# A minibinder on the helical surface of Bridging integrator 3

The binder covered a long, helical surface of Bridging integrator 3 from Cynoglossus semilaevis, where aliphatic and aromatic side chains lay among glutamates and lysines.

Target sequence, possibly one domain of the protein: KTVERDFEREYDKLQKLEDQTKKLHKDMKKSTEADLAMSKAAVKISADLLSNPLCEQDQAFLESMTALDTAMKRMDSFNQEKVILFSQSVLWITSGWLGV

Starting binder, with three helices and 83 residues: MDEEEFEAFEEALEEFEEELEELEESSSSSPHAKGALAFHELLLLILKTQLKLIKIYKRGGKNGKRAIKVVKNSRKRMAKILQ

Backbone model:
Amino acid sequence: KTVERDFEREYDKLQKLEDQTKKLHKDMKKSTEADLAMSKAAVKISADLLSNPLCEQDQAFLESMTALDTAMKRMDSFNQEKVILFSQSVLWITSGWLGV
Amino acid sequence: MDEEEFEAFEEALEEFEEELEELEESSSSSPHAKGALAFHELLLLILKTQLKLIKIYKRGGKNGKRAIKVVKNSRKRMAKILQ
């Protein structure tokens, strides 16, 4: 009885942890994908601005748009790295530990 | 689960804990990094709970098959969720 009660308590705990992890994973995945989508769009904006004819006519404008493009590319690179690290973490856990 | 499999599971847990500690030390204080740490801590707790379930039934000396079945099913569910 005591062993059975302890087992049922831990089993209930396991089910709750699975639910919490499922919800967090879903929210984290959405957050990471949104960050990547946002930074990809930001790189497109800075690329469009670099194509503006004002870049040929106004050196200060060119310098500002170049700095913006550099910042947006750096942000996109960080977001791509976050997606890769999150995916590799999940894959390692599922193929090694949860997949036994 | 034979004794070698059980010990391999315990070793895998220790390796996961070490990797989580390294992740914590190298991570920024940003909300995204904190969320990633919390996610991995929840996974560690799941694995520890699975091990505890097996230990509980091993001490009872019978129904180890139930514990293994529950843990295998938990691992299959988590693998599908985490894809």

All structures and outcomes described here were computed predictions, untested by experiment. Each heading names changes to the binder, and each mutant was compared with the incumbent, the best design up to that point.

## Asparagine 73 to arginine

This helix 3 mutant came out about level in the prediction. Asparagine had no stable partner, whereas arginine hydrogen-bonded to the target's Tyr11. The added bond brought no net advantage, and the starting design remained the incumbent.

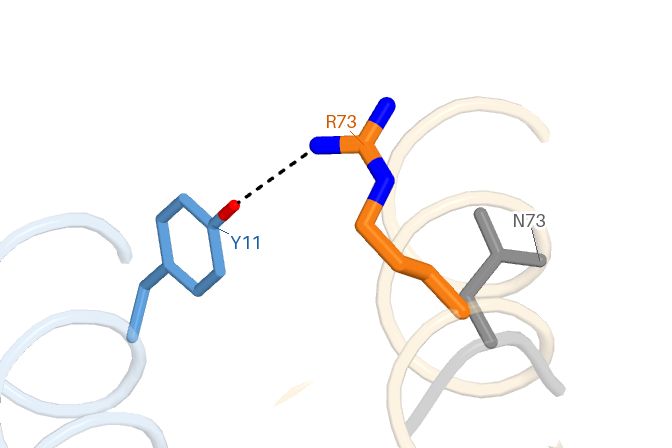
Asparagine 73 to arginine beside target Tyr11, with the old side chain gray, the new one orange and the target blue. These views use one predicted model apiece and draw its polar contacts as dashes; some don't hold up in repeat predictions, and the text doesn't count them.

## Alanine 36 to serine, leucine 47 to arginine, arginine 66 to glutamate, leucine 82 to alanine

The prediction was essentially unchanged, and none of these changes was kept. In helix 2, Ser36 still only grazed target Met28, while Arg47 stayed against target Trp97 and hydrogen-bonded to the Ile93 backbone. In helix 3, Glu66 gave up target Phe7 and a salt bridge to Glu8, and Ala82 exchanged target His25 and Thr94 for Val90 and Leu91. Gains and losses may have cancelled.

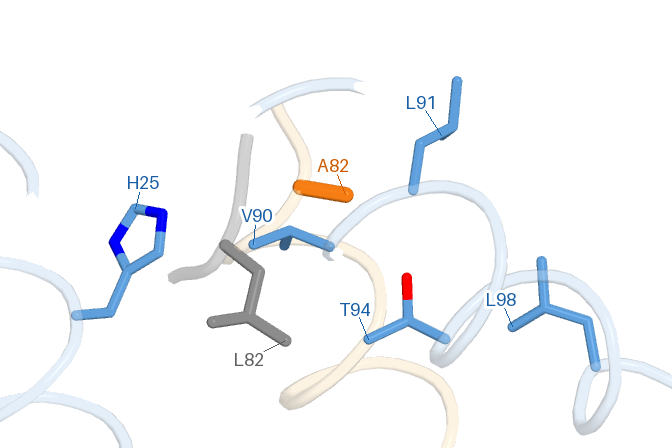
Leucine 82 to alanine among target His25, Val90, Leu91 and Thr94.

## Leucine 45 to isoleucine, leucine 53 to methionine, valine 70 to tyrosine, serine 74 to valine

This mutant fell far behind in the prediction. Originally, Leu45 had met target Leu17, Leu53 and Val70 had shared target Tyr11, and Ser74 had made a hydrogen bond to target Glu18 that a valine side chain cannot form. The mutant could not be placed reliably, so the cause stayed unresolved.

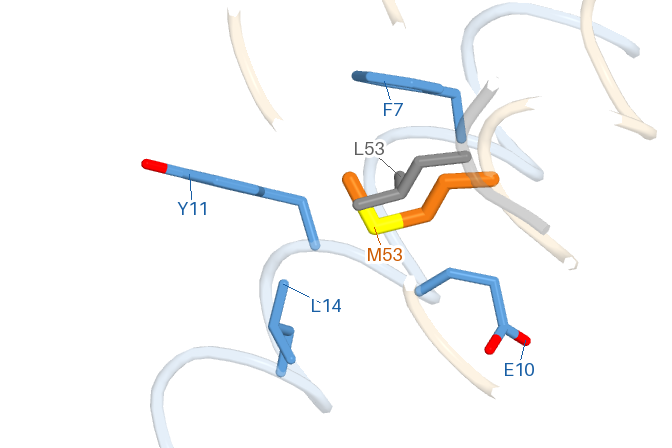
Leucine 53 to methionine near target Phe7, Glu10, Tyr11 and Leu14.

## Glutamine 83 to histidine

Changing the last residue produced a near tie, and the incumbent stood. Glutamine had only brushed target His25 and Lys29, and histidine found no lasting contact, suggesting that this loop position contributed little.

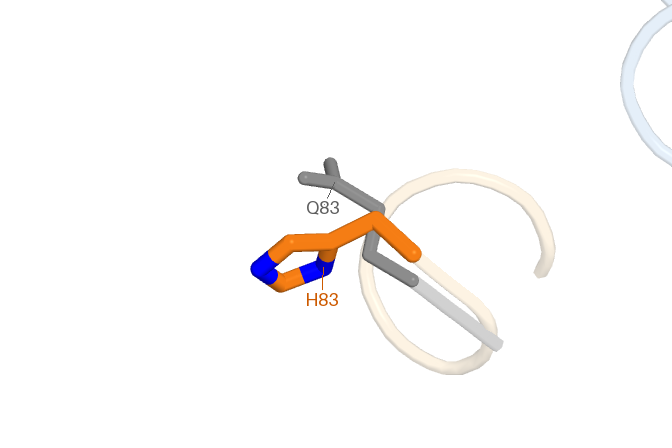
Glutamine 83 to histidine, with no target residue near enough to draw.

## Leucine 53 to methionine, methionine 78 to arginine, leucine 82 to phenylalanine

The prediction put this combination far behind. Leu53 had rested on target Phe7, Glu10 and Tyr11, Met78 on target Glu18 and Thr21, and Leu82 on target His25 and Thr94. Again no dependable binding geometry emerged. Methionine 53 was common to both such cases, which cast suspicion on it without isolating it.

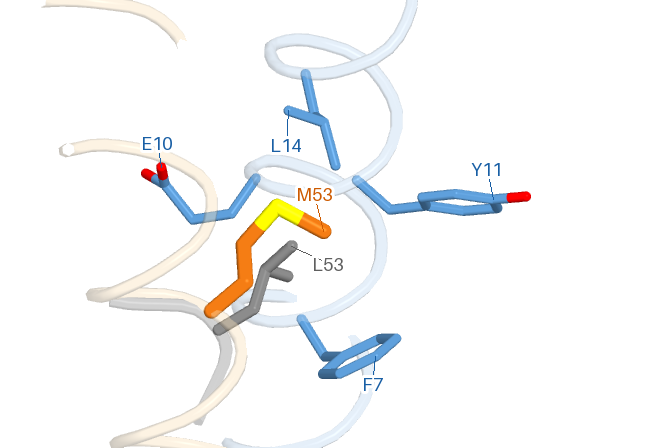
Leucine 53 to methionine, overlaid on the earlier design's pose, near target Phe7, Glu10 and Tyr11.

## Leucine 43 to alanine, leucine 53 to histidine, tyrosine 57 to methionine, lysine 76 to arginine

This mutant came out far behind. In helix 2, Ala43 kept target Ile93 but lost Thr21, while His53 and Met57 retained their predecessors' partners, including target Phe7. Position 76 remained off the interface. Reduced bulk at 43 and a polar ring at 53 may have made the hydrophobic packing poorer.

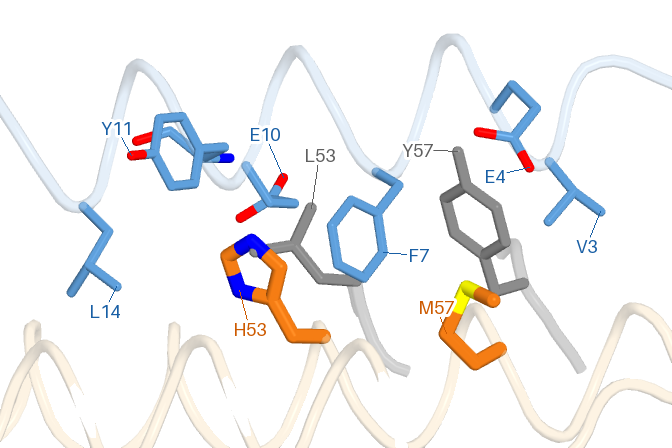
Leucine 53 to histidine and tyrosine 57 to methionine around target Phe7, Glu10 and Tyr11.

## Histidine 40 to tyrosine, leucine 45 to isoleucine, arginine 77 to aspartate, alanine 79 to tyrosine

These changes left the design behind the incumbent. Tyr40 met target Phe86 but gave up the hydrogen bond to Ser89. Asp77 put a negative charge beside target Glu18, where arginine had formed a salt bridge. Ile45 and Tyr79 altered their contacts little, so lost polar pairing and charge repulsion were plausible causes.

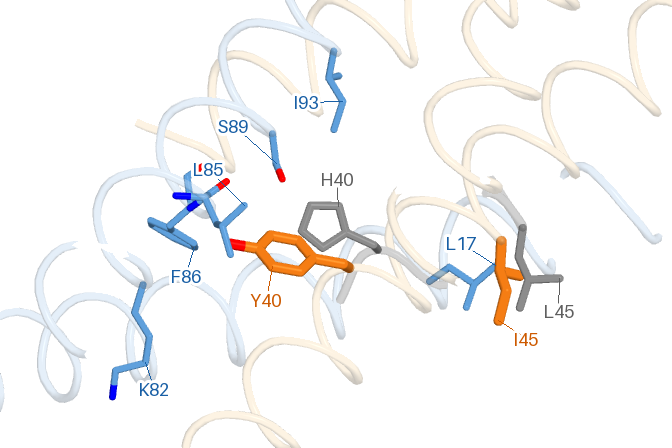
Histidine 40 to tyrosine and leucine 45 to isoleucine, with target Leu17, Phe86 and Ser89.

## Glutamate 19 to tyrosine

This helix 1 mutant finished roughly even and was not retained. Glutamate had lain against target Trp92, whereas tyrosine merely skimmed Ser89, so the original contact appeared dispensable.

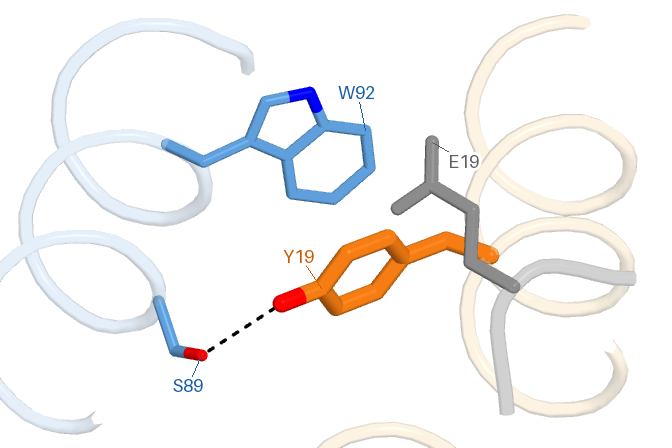
Glutamate 19 to tyrosine near target Ser89 and Trp92.

## Alanine 36 to methionine, lysine 52 to arginine, valine 70 to alanine

The mutant came out ahead in the prediction and became the incumbent. Alanine 36 had scarcely reached target Met28, but the longer, flexible methionine settled against both Met28 and Phe86. Arg52 preserved the salt bridge to target Glu10, and Ala70 stayed on target Tyr11. Filling hydrophobic space at 36 was the likeliest benefit, although it was not tested alone.

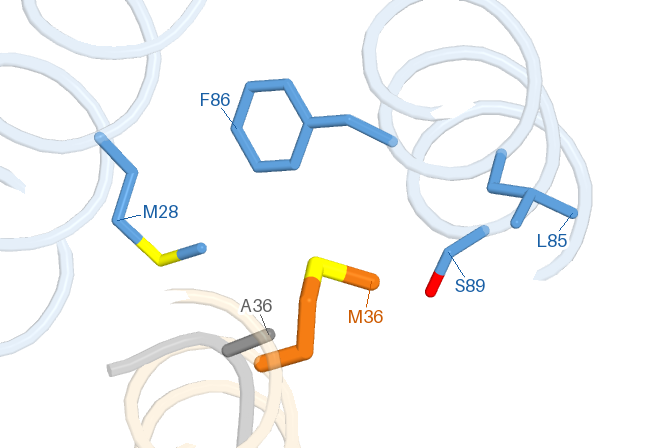
Alanine 36 to methionine beside target Met28, Leu85 and Phe86.

## Serine 26 to glycine, leucine 43 to valine, threonine 49 to valine, asparagine 73 to arginine

This set moved ahead, and all four changes were carried forward. In helix 2, Thr49 had touched target Leu14, and Val49 added Glu10 and Lys13. Replacing a hydroxyl with a methyl may have suited the hydrocarbon stems of those charged residues. Val43 kept target Ile93, while Gly26 and Arg73 made little or no contact. The binder's Arg77 also gained a salt bridge to target Asp19, another possible contribution.

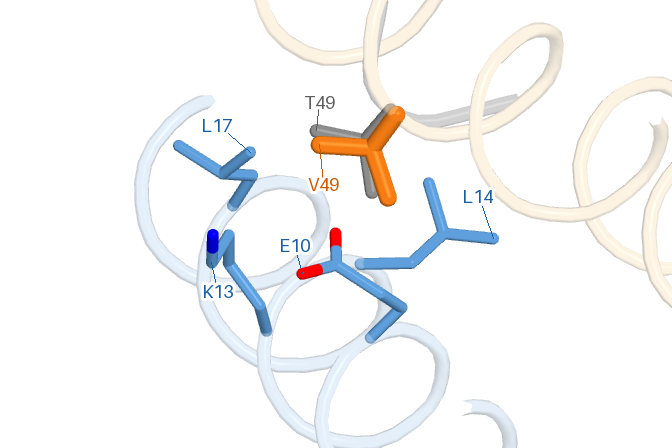
Threonine 49 to valine among target Glu10, Lys13, Leu14 and Leu17.

## Histidine 32 to phenylalanine

On its own, this helix 2 change put the design ahead, and it was kept. Histidine had contacted only target Lys82, whereas phenylalanine also engaged Met28, Thr32 and Leu85. The larger, nonpolar ring probably covered this largely hydrophobic patch more completely.

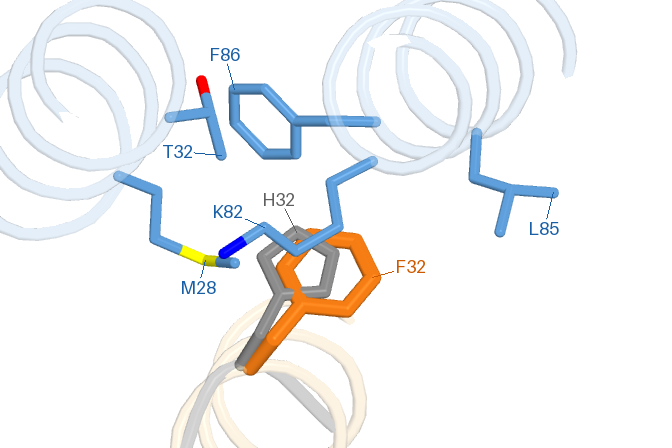
Histidine 32 to phenylalanine among target Met28, Thr32, Lys82 and Leu85.

## Alanine 33 to serine, glutamate 41 to lysine, leucine 45 to asparagine, arginine 59 to lysine

The prediction placed this helix 2 mutant ahead, making it the incumbent. The local contacts did not explain why: positions 33 and 41 stayed unengaged, Asn45 remained on target Leu17, and Lys59 lost a salt bridge to target Asp6. Elsewhere, the binder's Phe9 and Leu13 reached target Trp97, and Met36 reached target Leu85, perhaps through a small shift in seating.

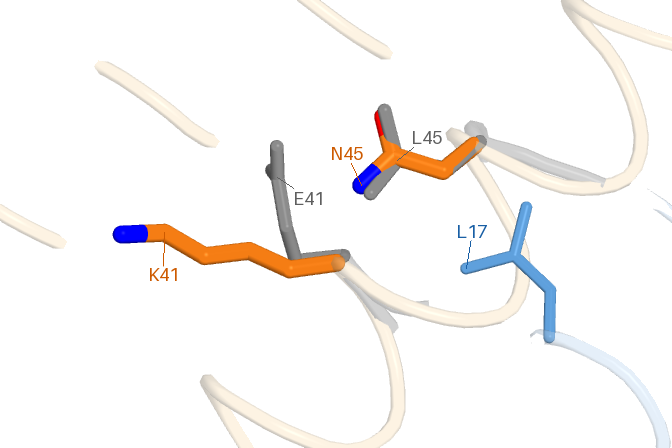
Leucine 45 to asparagine and glutamate 41 to lysine, with target Leu17.

## Leucine 13 to phenylalanine

This helix 1 mutant came out behind. Leucine had nestled against target Trp97, but phenylalanine held no steady contact, and the binder's His40 lost its hydrogen bond to target Ser89. The rigid ring apparently fitted less well than the branched chain.

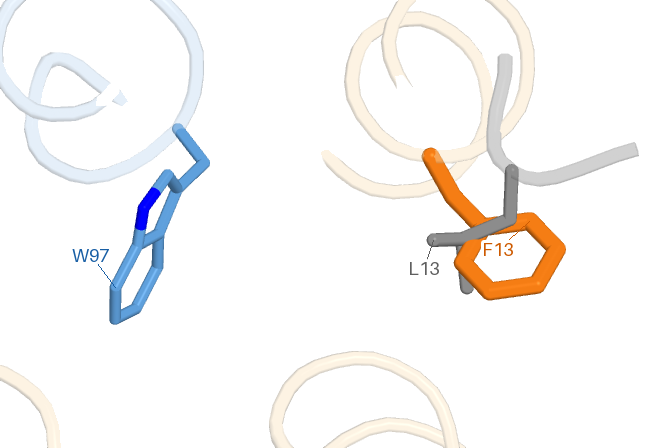
Leucine 13 to phenylalanine near target Trp97.

## Phenylalanine 39 to tyrosine, methionine 78 to arginine, leucine 82 to methionine

Together these changes fell far behind. Phe39, in helix 2, had spanned target Thr21, Leu24, His25, Phe86, Val90 and Ile93, and tyrosine lost Phe86. Arg78 formed a salt bridge with target Glu18 but left Thr21, while Met82 traded target His25 and Ile93 for Leu91. Bringing a hydroxyl and a charge into closely packed sites may have cost more than the salt bridge returned.

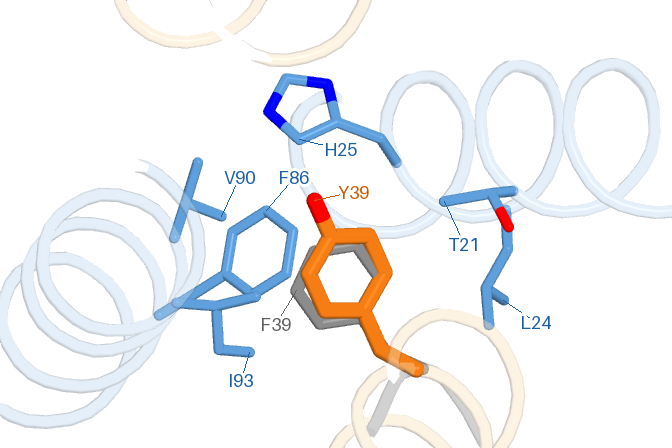
Phenylalanine 39 to tyrosine among target Leu24, His25, Phe86, Val90 and Ile93.

## Leucine 42 to lysine, isoleucine 46 to valine, asparagine 63 to histidine, arginine 75 to phenylalanine

The mutant ended far behind in the prediction. Lys42 hydrogen-bonded to target Gln20 but lost Leu24, and the shorter Val46 kept target Leu17 but lost Glu18. His63 retained the same partners, and Phe75 gained packing against target Trp97 and Val100, while helix 1 lost much of its hold on that tryptophan. Thinner packing along helix 2 or displacement of helix 1 could have been responsible.

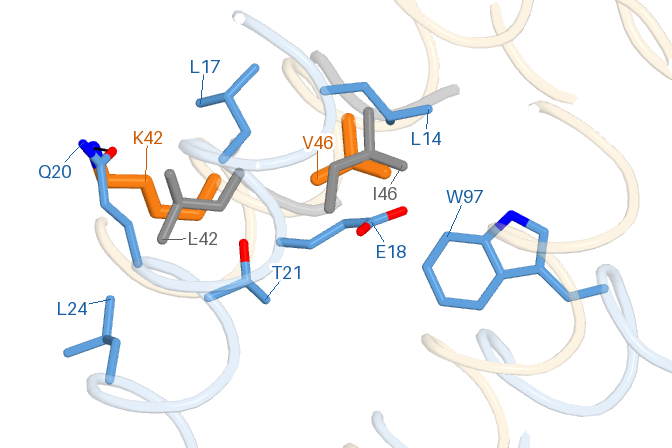
Leucine 42 to lysine and isoleucine 46 to valine near target Leu17, Glu18, Gln20 and Leu24.

## Phenylalanine 32 to glutamine, alanine 38 to methionine, valine 49 to tyrosine

This helix 2 combination landed far behind. Gln32 abandoned the patch that phenylalanine had covered, only grazing target Asp35 and Lys82. Met38 gained packing on target Leu24, and Tyr49 extended to target Lys13 and Leu17. Losing the ring at 32 was a likely cause, given its earlier benefit, though the bulk of Tyr49 may also have mattered.

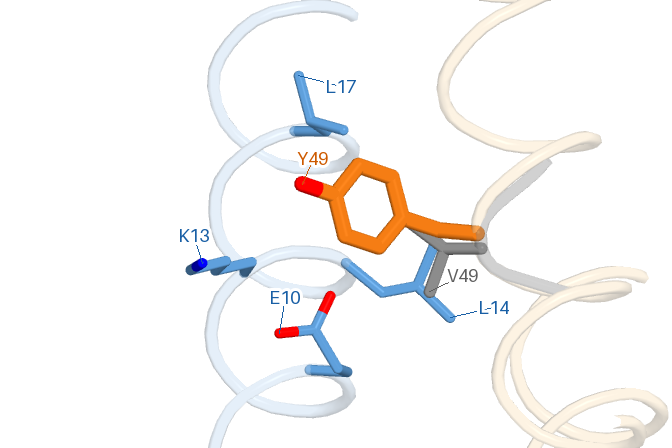
Valine 49 to tyrosine among target Glu10, Lys13, Leu14 and Leu17.

## Arginine 66 to glutamine, alanine 70 to proline, methionine 78 to arginine, leucine 82 to phenylalanine

With these helix 3 changes, the design came out far behind. Gln66 lost target Phe7, which Pro70 picked up, although proline tends to distort a helix. Arg78 again paired with target Glu18 and left Thr21, while Phe82 exchanged target Ile93 for Thr21 and Val90. Every mutant bearing Arg78 had fallen far behind, but each also altered position 82, so their effects could not be separated.

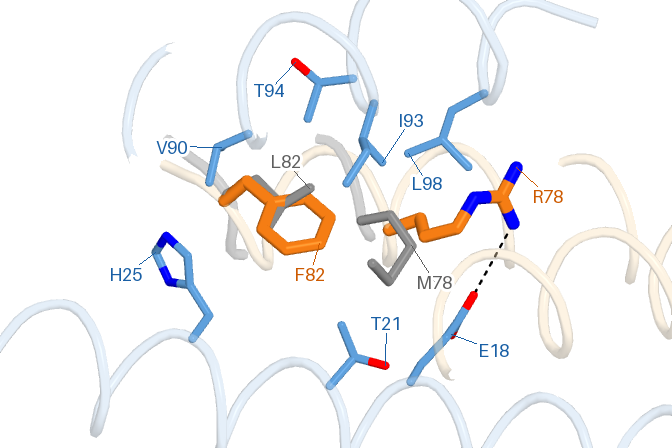
Leucine 82 to phenylalanine and methionine 78 to arginine near target Glu18, Thr21, His25 and Thr94.

## The resulting design and what the predictions favored

The best design was the incumbent established by the changes at 33, 41, 45 and 59, which also carried those accepted at 26, 32, 36, 43, 49, 52, 70 and 73. It came out far ahead of the start, with a confidently predicted interface.

Final sequence: MDEEEFEAFEEALEEFEEELEELEEGSSSSPFSKGMLAFHKLVLNILKVQLRLIKIYKKGGKNGKRAIKAVKRSRKRMAKILQ

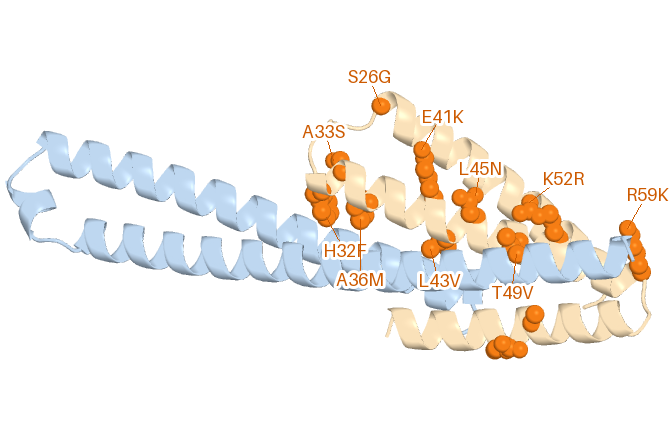
The final complex, with the target pale blue, the binder pale orange and side chains differing from the start as orange spheres.

The predictions favored a largely nonpolar face on binder helix 2. Phe32, Met36 and Phe39 covered the target patch around Met28, Leu85 and Phe86, with the clearest evidence for Phe32. The aliphatic Leu42, Val43, Ile46, Val49 and Leu53 continued that face toward target Phe7. Alongside it, the preferred design kept branched Leu13 against target Trp97, and nonpolar Met78 and Leu82 in helix 3.

The favored polar contacts paired the binder's His40 with target Ser89, its Arg52 with target Glu10, and its Ser74 and Arg77 with target Glu18. The predictions disfavored phenylalanine at binder position 13. They also disfavored combinations that replaced Leu53, put more polar side chains at 32, 39, 42 or 78, reversed the charge at 77, or introduced proline at 70. An extra hydrogen bond or salt bridge did not rescue the mutants that lost packing at 42 or 78.